Student: How does an antibody grip a surface that mixes charged side chains, which are costly to strip of water, with exposed hydrophobic ones? My target is a bacterial thioredoxin-like fold domain-containing protein.

Target sequence: MRHKLEIYVADDCPTCTETVNLANIIVNRYANLDVDLINLNNPDTICPDNVFAVPTFIYNERIIFLGNPSLQELDAYFWETGDP

Starting Fv, heavy chain (HC) and light chain (LC): VH: EVKLHQSGAELVNPGASVKISCKAPGYTFTSSLIEWVKQRPGHGLEWIGEISLRSGWTNYNEKFKDKATFTADTSSNTAYMQLSSLTSDDSAVYYCAKNNFIYWGQGTTVTVSS VL: DIELTQSPSSMYASLGERVTITCKASQDVRGLLNWFQQKPGKSPKTLIYHASRLNDGVPSRFSGSGSGQDYSLIISSLEFEDMGIYYCLQERRLPLTFGGGTKLELK

Predicted complex (target, then binder):
Amino acid sequence: MRHKLEIYVADDCPTCTETVNLANIIVNRYANLDVDLINLNNPDTICPDNVFAVPTFIYNERIIFLGNPSLQELDAYFWETGDP
Amino acid sequence: EVKLHQSGAELVNPGASVKISCKAPGYTFTSSLIEWVKQRPGHGLEWIGEISLRSGWTNYNEKFKDKATFTADTSSNTAYMQLSSLTSDDSAVYYCAKNNFIYWGQGTTVTVSS
Amino acid sequence: DIELTQSPSSMYASLGERVTITCKASQDVRGLLNWFQQKPGKSPKTLIYHASRLNDGVPSRFSGSGSGQDYSLIISSLEFEDMGIYYCLQERRLPLTFGGGTKLELK
Repeated sequence: MRHKLEIYVADDCPTCTETVNLANIIVNRYANLDVDLINLNNPDTICPDNVFAVPTFIYNERIIFLGNPSLQELDAYFWETGDP
Repeated sequence: EVKLHQSGAELVNPGASVKISCKAPGYTFTSSLIEWVKQRPGHGLEWIGEISLRSGWTNYNEKFKDKATFTADTSSNTAYMQLSSLTSDDSAVYYCAKNNFIYWGQGTTVTVSS
Repeated sequence: DIELTQSPSSMYASLGERVTITCKASQDVRGLLNWFQQKPGKSPKTLIYHASRLNDGVPSRFSGSGSGQDYSLIISSLEFEDMGIYYCLQERRLPLTFGGGTKLELK
């Protein structure tokens, strides 16, 4: 089973441009992650009831970052879990 | 306000098993994790583990992986925790919680008799 | 496992007093820290989630602050109904862990 990373963003979100760039980096850096970039302004999207702000990073249904992490924080998180 | 409804108090013999239910009202596609928590008198709160109502994935605290078993019934939005091989150390109030612990069940008291 | 150390373990305070309860984590929890109040015989009630976000229906005298390893719950002016036990919880890493609790009693 592939591990899933959901990244929630919105149009009215100044830091979400950086989030989109991070998502592209993550896709290229962690081949075993299934990465979904989800824009809450999309009318087909249902906002999760555990997401109260953007950007929010959800790994396997659990929030792991509020706001944008650094690359070092991403590496440390996944290295410490031993997952992807 | 969202309330989680847990099954009622249990008085059980040592060595037996119990199964506690936790029913979430309504279903949301993305907010499906149910957390299980133990509280003994005079002790704090201990995280037992969690189950996704949507996918059935489980994560157990290593301390409880031989004690607790989680199951779920997606059609009824109900999570279950079975506690096996009960001892006096298992006498506690057990809570379920949801959505980053924002919503809590009312608690289920389990008393293991001597 | 991330250990959470709450301080103080218990305290007495007067009505109207500013109360600060701290939670120190053994590792950076990146703001994924919640605060609960529990009254005798009741379920925990979530006061603060994600370090500083006030839960719906919680009085504005409650606030949370902190980052990294150091977090605080603040009651700006203590009320009679604030008596109880306060817990912190980290959701940064499995297993999820709670602080040992802070018992708050009114004088």

Tutor: It needs polar partners for the former and close packing for the latter. Here the target presents Asp49, Glu61 and Arg62 alongside Phe52, Ile63 and Leu66. All structures and outcomes we discuss are computed, and none is measured. Numbering is sequential along each chain. Binder residues carry HC or LC, and unmarked residues are the target's.

Student: Can you tell me whether LC E91Y damages the interface?

Tutor: Yes, predicted binding suffers badly. LC Glu91, in CDR-L3, forms a salt bridge with Arg62. Tyrosine is bulkier and uncharged, and the mutant has no reliable docked structure, so blaming the missing charge is an inference. We keep the starting design.

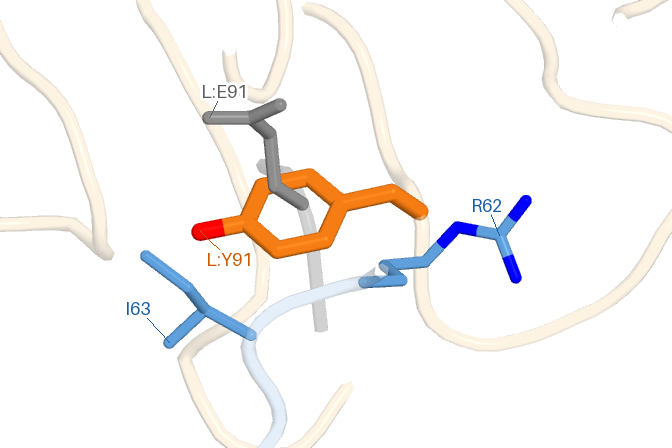
LC E91Y near target Arg62 and Ile63, with the old side chain gray, the new one orange and target residues blue. These views use one predicted model apiece and draw its polar contacts as dashes; the text follows the consensus of the predictions, so the two can differ.

Student: Does HC N99T improve binding, or is it a liability?

Tutor: It improves predicted binding and becomes the running best. In CDR-H3, HC Asn99 only grazes Asp49, whereas threonine packs against Asp49 and Asn50. Its compact, branched shape may suit this loop. HC Thr30 also gains a hydrogen bond to the Cys47 backbone and HC Trp57 one to Glu61, although LC Arg93 loses one to the Tyr77 backbone.

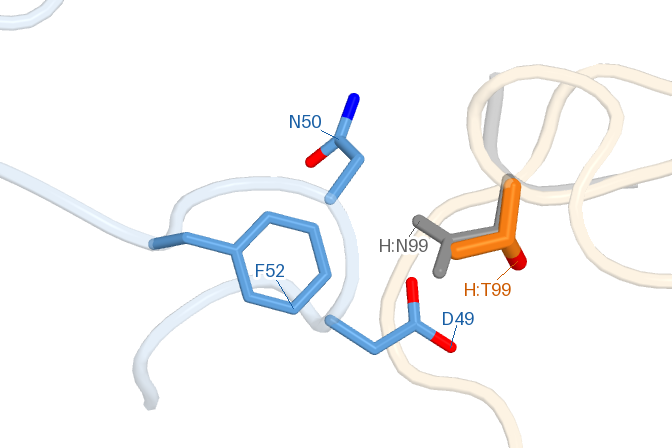
HC N99T with target Asp49, Asn50 and Phe52.

Student: How does LC R93L compare with the running best?

Tutor: It probably matches it, so we keep the arginine. In CDR-L3, LC Arg93 makes a salt bridge with Glu80, while leucine rests against Tyr77 instead. Some hydrogen bonds elsewhere disappear too. Hydrophobic packing may offset the lost charge pair, or that pair may be worth little.

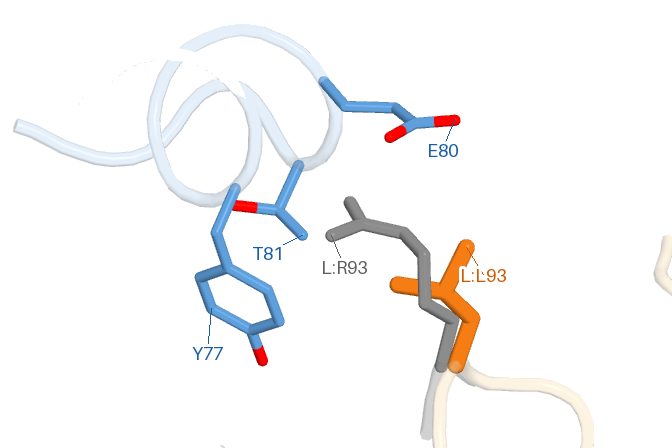
LC R93L with target Tyr77, Glu80 and Thr81.

Student: Is the HC N59G mutant worse at binding than the running best?

Tutor: No, it is predicted to be equivalent, and we leave it behind. Neither residue at this CDR-H2 position touches the target consistently. Nearby HC Trp57 loses its contacts with Asn60 and Glu61, apparently at little cost.

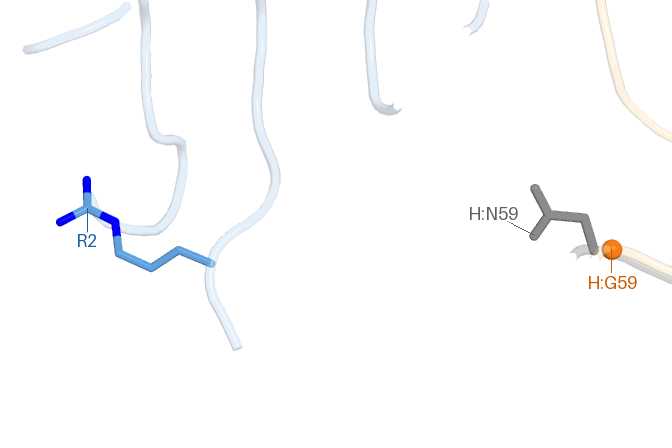
HC N59G with target Arg2.

Student: Does HC F29V bind less well than the running best?

Tutor: No, just as well in the predictions, and it is not adopted. HC Phe29, in CDR-H1, merely brushes Asp49, and valine makes no lasting contact. HC Lys98 gains a salt bridge to Asp49, while HC Thr30 and HC Asn100 lose hydrogen bonds to that target loop. These shifts may cancel.

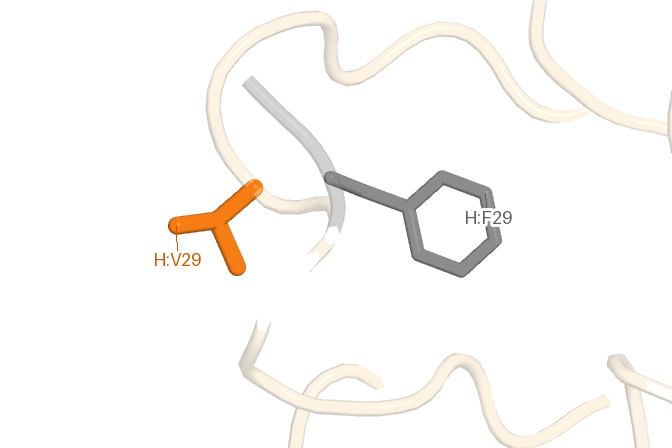
HC F29V, with the old binder laid onto the new pose and no target residue close enough to draw.

Student: Would HC N100S damage the interface?

Tutor: No, it likely benefits binding, and it joins HC N99T in the running best. HC Asn100, in CDR-H3, packs on Asn50 and hydrogen-bonds to its backbone, whereas serine hardly reaches it. The contacts don't explain the gain, though a smaller side chain might let the loop settle more comfortably.

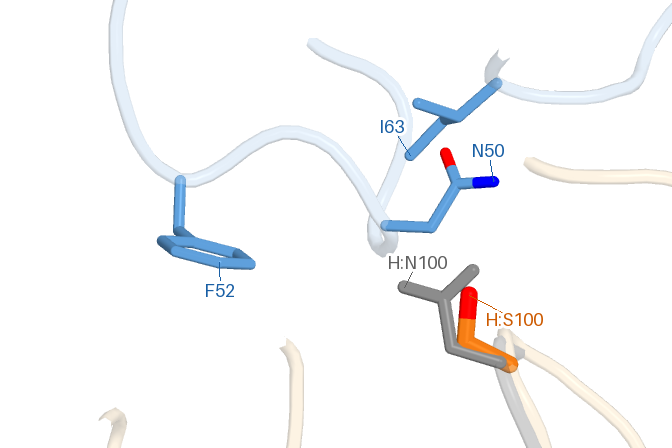
HC N100S with target Asn50, Phe52 and Ile63.

Student: On this new background, does LC E91Y improve binding, or is it a liability?

Tutor: It's a severe liability in the predictions, so the glutamate stays. Tyrosine gives up the salt bridge and only skims Arg62 and Ile63. HC Glu35 loses its own bridge to Arg62, and LC His50 comes away from Phe52. I infer that the ring disrupts an acidic pocket that both chains build around the arginine.

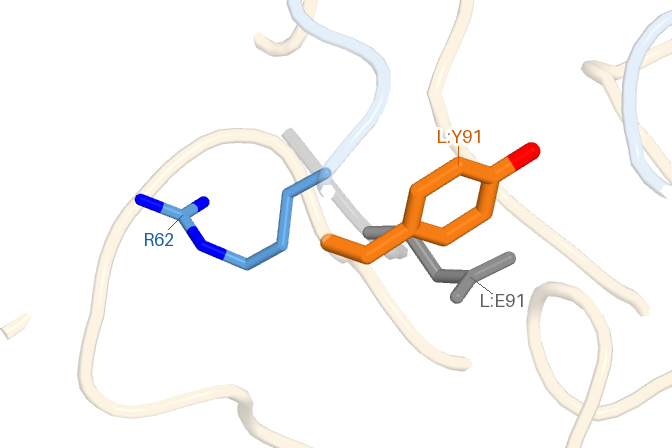
LC E91Y with target Arg62.

Student: Evaluate LC H50S against the running best.

Tutor: It probably underperforms, and we discard it. The ring of LC His50, in CDR-L2, lies against Phe52 and Leu66, which serine scarcely contacts. LC Leu32 also loses its packing on Ile63. Serine seems too small to cover this hydrophobic patch.

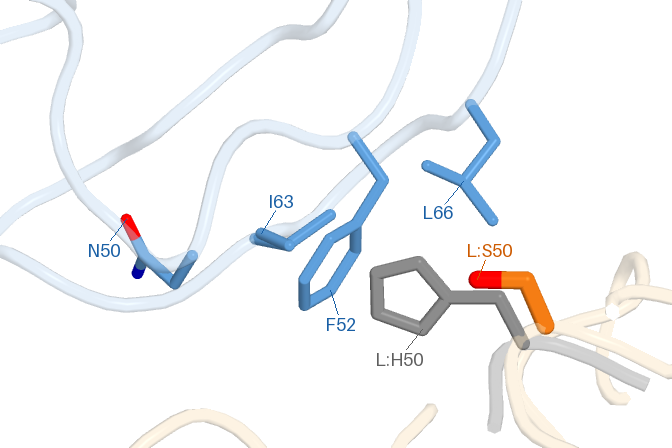
LC H50S with target Asn50, Phe52, Ile63 and Leu66.

Student: Is the mutant combining HC T99K and LC H50M worse than the running best?

Tutor: Yes, it is predicted to be far worse, and neither mutation is kept. Methionine still packs on Phe52 and Leu66. Lysine packs on Asp49 and Phe52, but lacks the Asn50 contact and the hydrogen bond to Asp49 that HC Thr99 makes in the running best. HC Thr30 also loses its bond to the Cys47 backbone. Either mutation, or both, could be responsible.

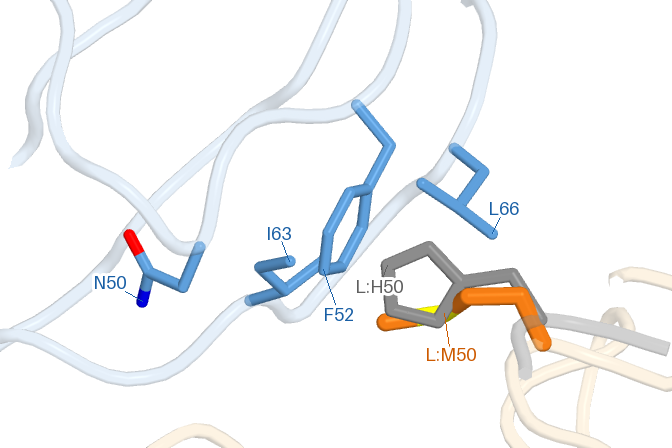
LC H50M with target Asn50, Phe52, Ile63 and Leu66.

Student: Does LC L94I bind less well than the running best?

Tutor: No, it is expected to bind just as well, and leucine stays. Both isomers pack against Arg62 from CDR-L3, so the position of the branch seems to matter little.

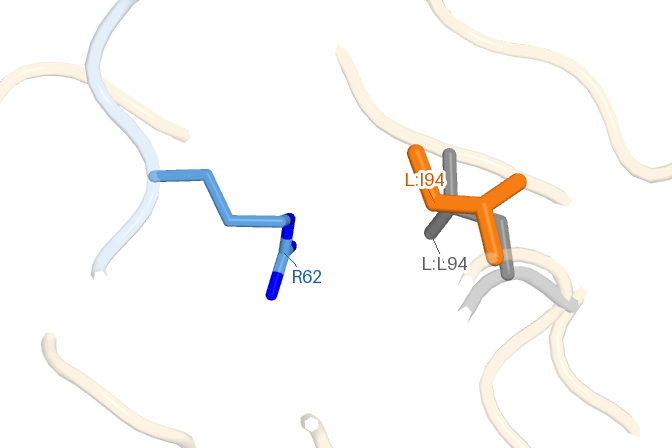
LC L94I with target Arg62.

Student: Can you tell me whether HC S31D harms the interface?

Tutor: No, binding likely holds, though we don't carry it forward. HC Ser31, in CDR-H1, hydrogen-bonds to Asp49 through both side chain and backbone. Aspartate replaces that with packing and puts like charges close together. A new hydrogen bond from HC Thr30 to Asp49 may compensate.

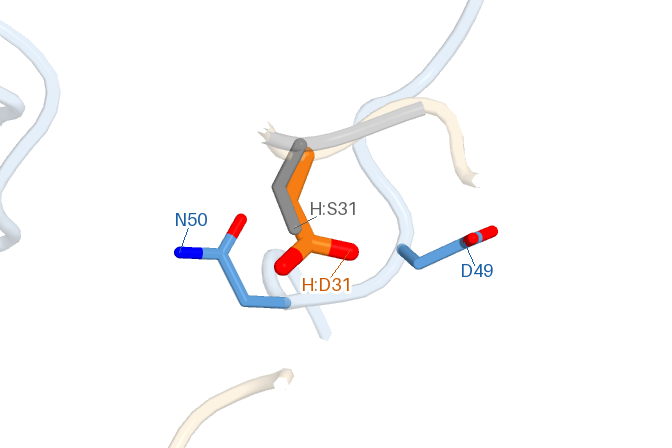
HC S31D with target Asp49 and Asn50.

Student: Does HC T99K with LC R53H improve binding, or is it a liability?

Tutor: It's a predicted liability, and the running best stands. Lysine packs on Asp49, Asn50 and Phe52 and hydrogen-bonds to the Asp49 backbone, but forms no salt bridge. In CDR-L2, histidine loses the packing that LC Arg53 makes on Phe52. Both mutants containing HC Lys99 fare poorly, which casts suspicion on it, but it never appears alone.

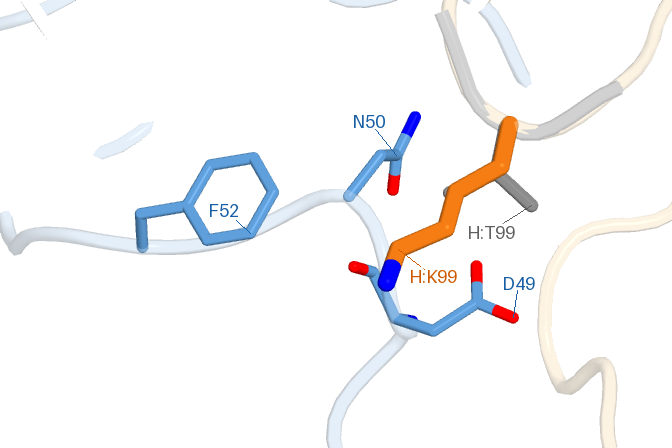
HC T99K with target Asp49, Asn50 and Phe52.

Student: How does HC W57R measure up to the running best?

Tutor: It probably outperforms it, and takes its place. HC Trp57, in CDR-H2, packs on Asn60 and Glu61, while arginine keeps only the Asn60 contact. A positive charge may suit this acidic target, but no new salt bridge appears, so the contacts leave the gain unexplained.

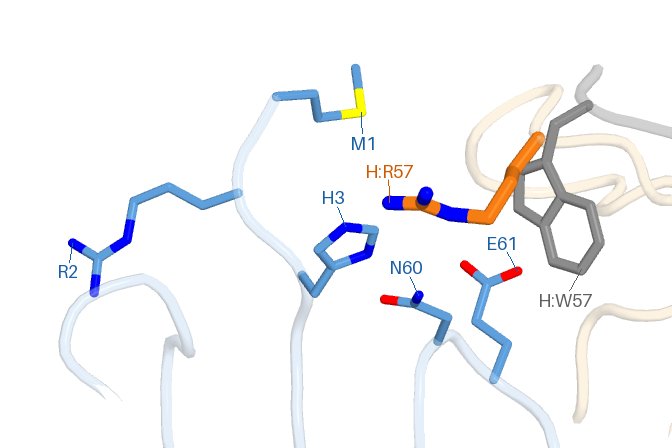
HC W57R with target Met1, Arg2, His3, Asn60 and Glu61.

Student: Is the mutant with HC S32N and HC E50D worse than the running best?

Tutor: No, it is predicted to be better, and both mutations are kept. In CDR-H1, asparagine preserves the serine's hydrogen bond to Glu61 and adds packing against it. In CDR-H2, the shorter aspartate preserves the salt bridge to Arg62. LC Leu96 stops packing on Arg62, and LC Arg93 on Tyr77. The polar pairs may fit more snugly, but neither mutation can be credited alone.

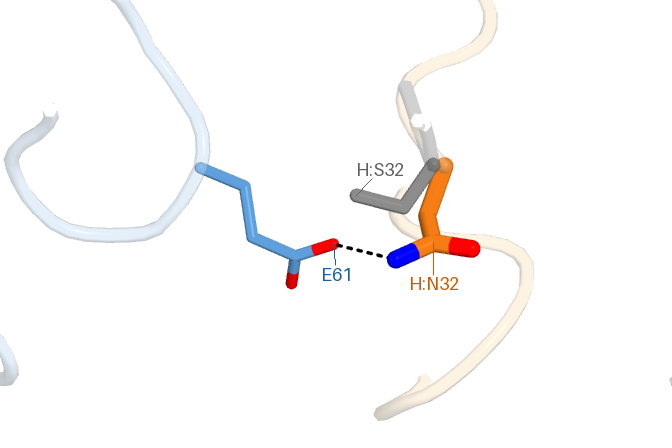
HC S32N with target Glu61.

Student: Does HC S31T bind less well than the running best?

Tutor: No, just as well by prediction, so serine remains. Threonine keeps a hydroxyl bond to Asp49 and packs on Pro48, Asp49 and Asn50. However, the serine's backbone hydrogen bond goes, and HC Thr30 loses its packing on Pro48, suggesting an even trade.

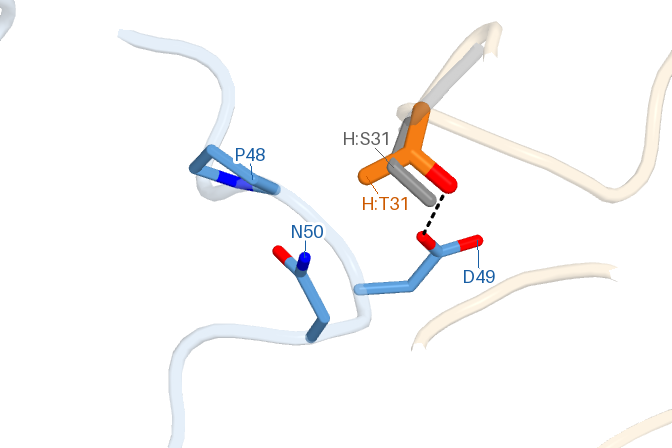
HC S31T with target Pro48, Asp49 and Asn50.

Student: Which design is best overall?

Tutor: The one carrying HC S32N, E50D, W57R, N99T and N100S, with the LC unchanged. It is predicted to bind far better than the start, and its interface is modelled with confidence.

Final sequences: VH: EVKLHQSGAELVNPGASVKISCKAPGYTFTSNLIEWVKQRPGHGLEWIGDISLRSGRTNYNEKFKDKATFTADTSSNTAYMQLSSLTSDDSAVYYCAKTSFIYWGQGTTVTVSS VL: DIELTQSPSSMYASLGERVTITCKASQDVRGLLNWFQQKPGKSPKTLIYHASRLNDGVPSRFSGSGSGQDYSLIISSLEFEDMGIYYCLQERRLPLTFGGGTKLELK

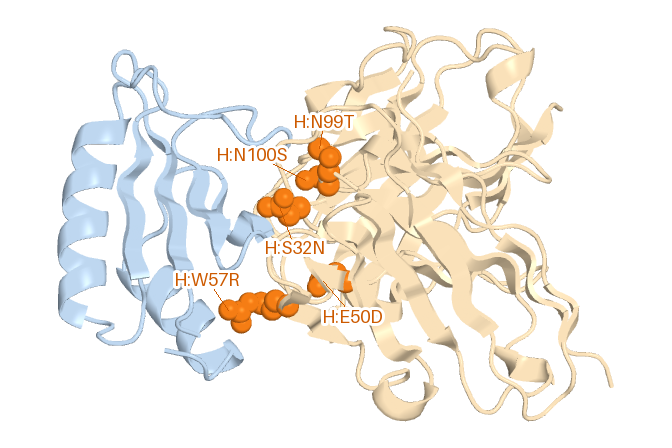
The final complex, with the target pale blue, the binder pale orange and side chains that differ from the start as orange spheres.

Student: So what does this target want from a binder?

Tutor: The predictions favor carboxylates around Arg62, supplied by HC Glu35, HC Asp50 and LC Glu91, with an aliphatic side chain at LC 94 alongside. They favor compact polar residues facing the Asp49 loop, namely HC Thr30, Ser31, Thr99 and Ser100, and hydrogen-bond donors for Glu61 at HC 32 and 52. Arginine is preferred to tryptophan at HC 57. The hydrophobic patch around Phe52 and Leu66 is covered by LC Leu32, Tyr49, His50 and Arg53, while LC Arg30 pairs with Glu73. HC 29, 31 and 59 and LC 93 and 94 tolerate the replacements tried. The predictions argue against tyrosine at LC 91, against shrinking LC 50 to serine and, less certainly, against lysine at HC 99.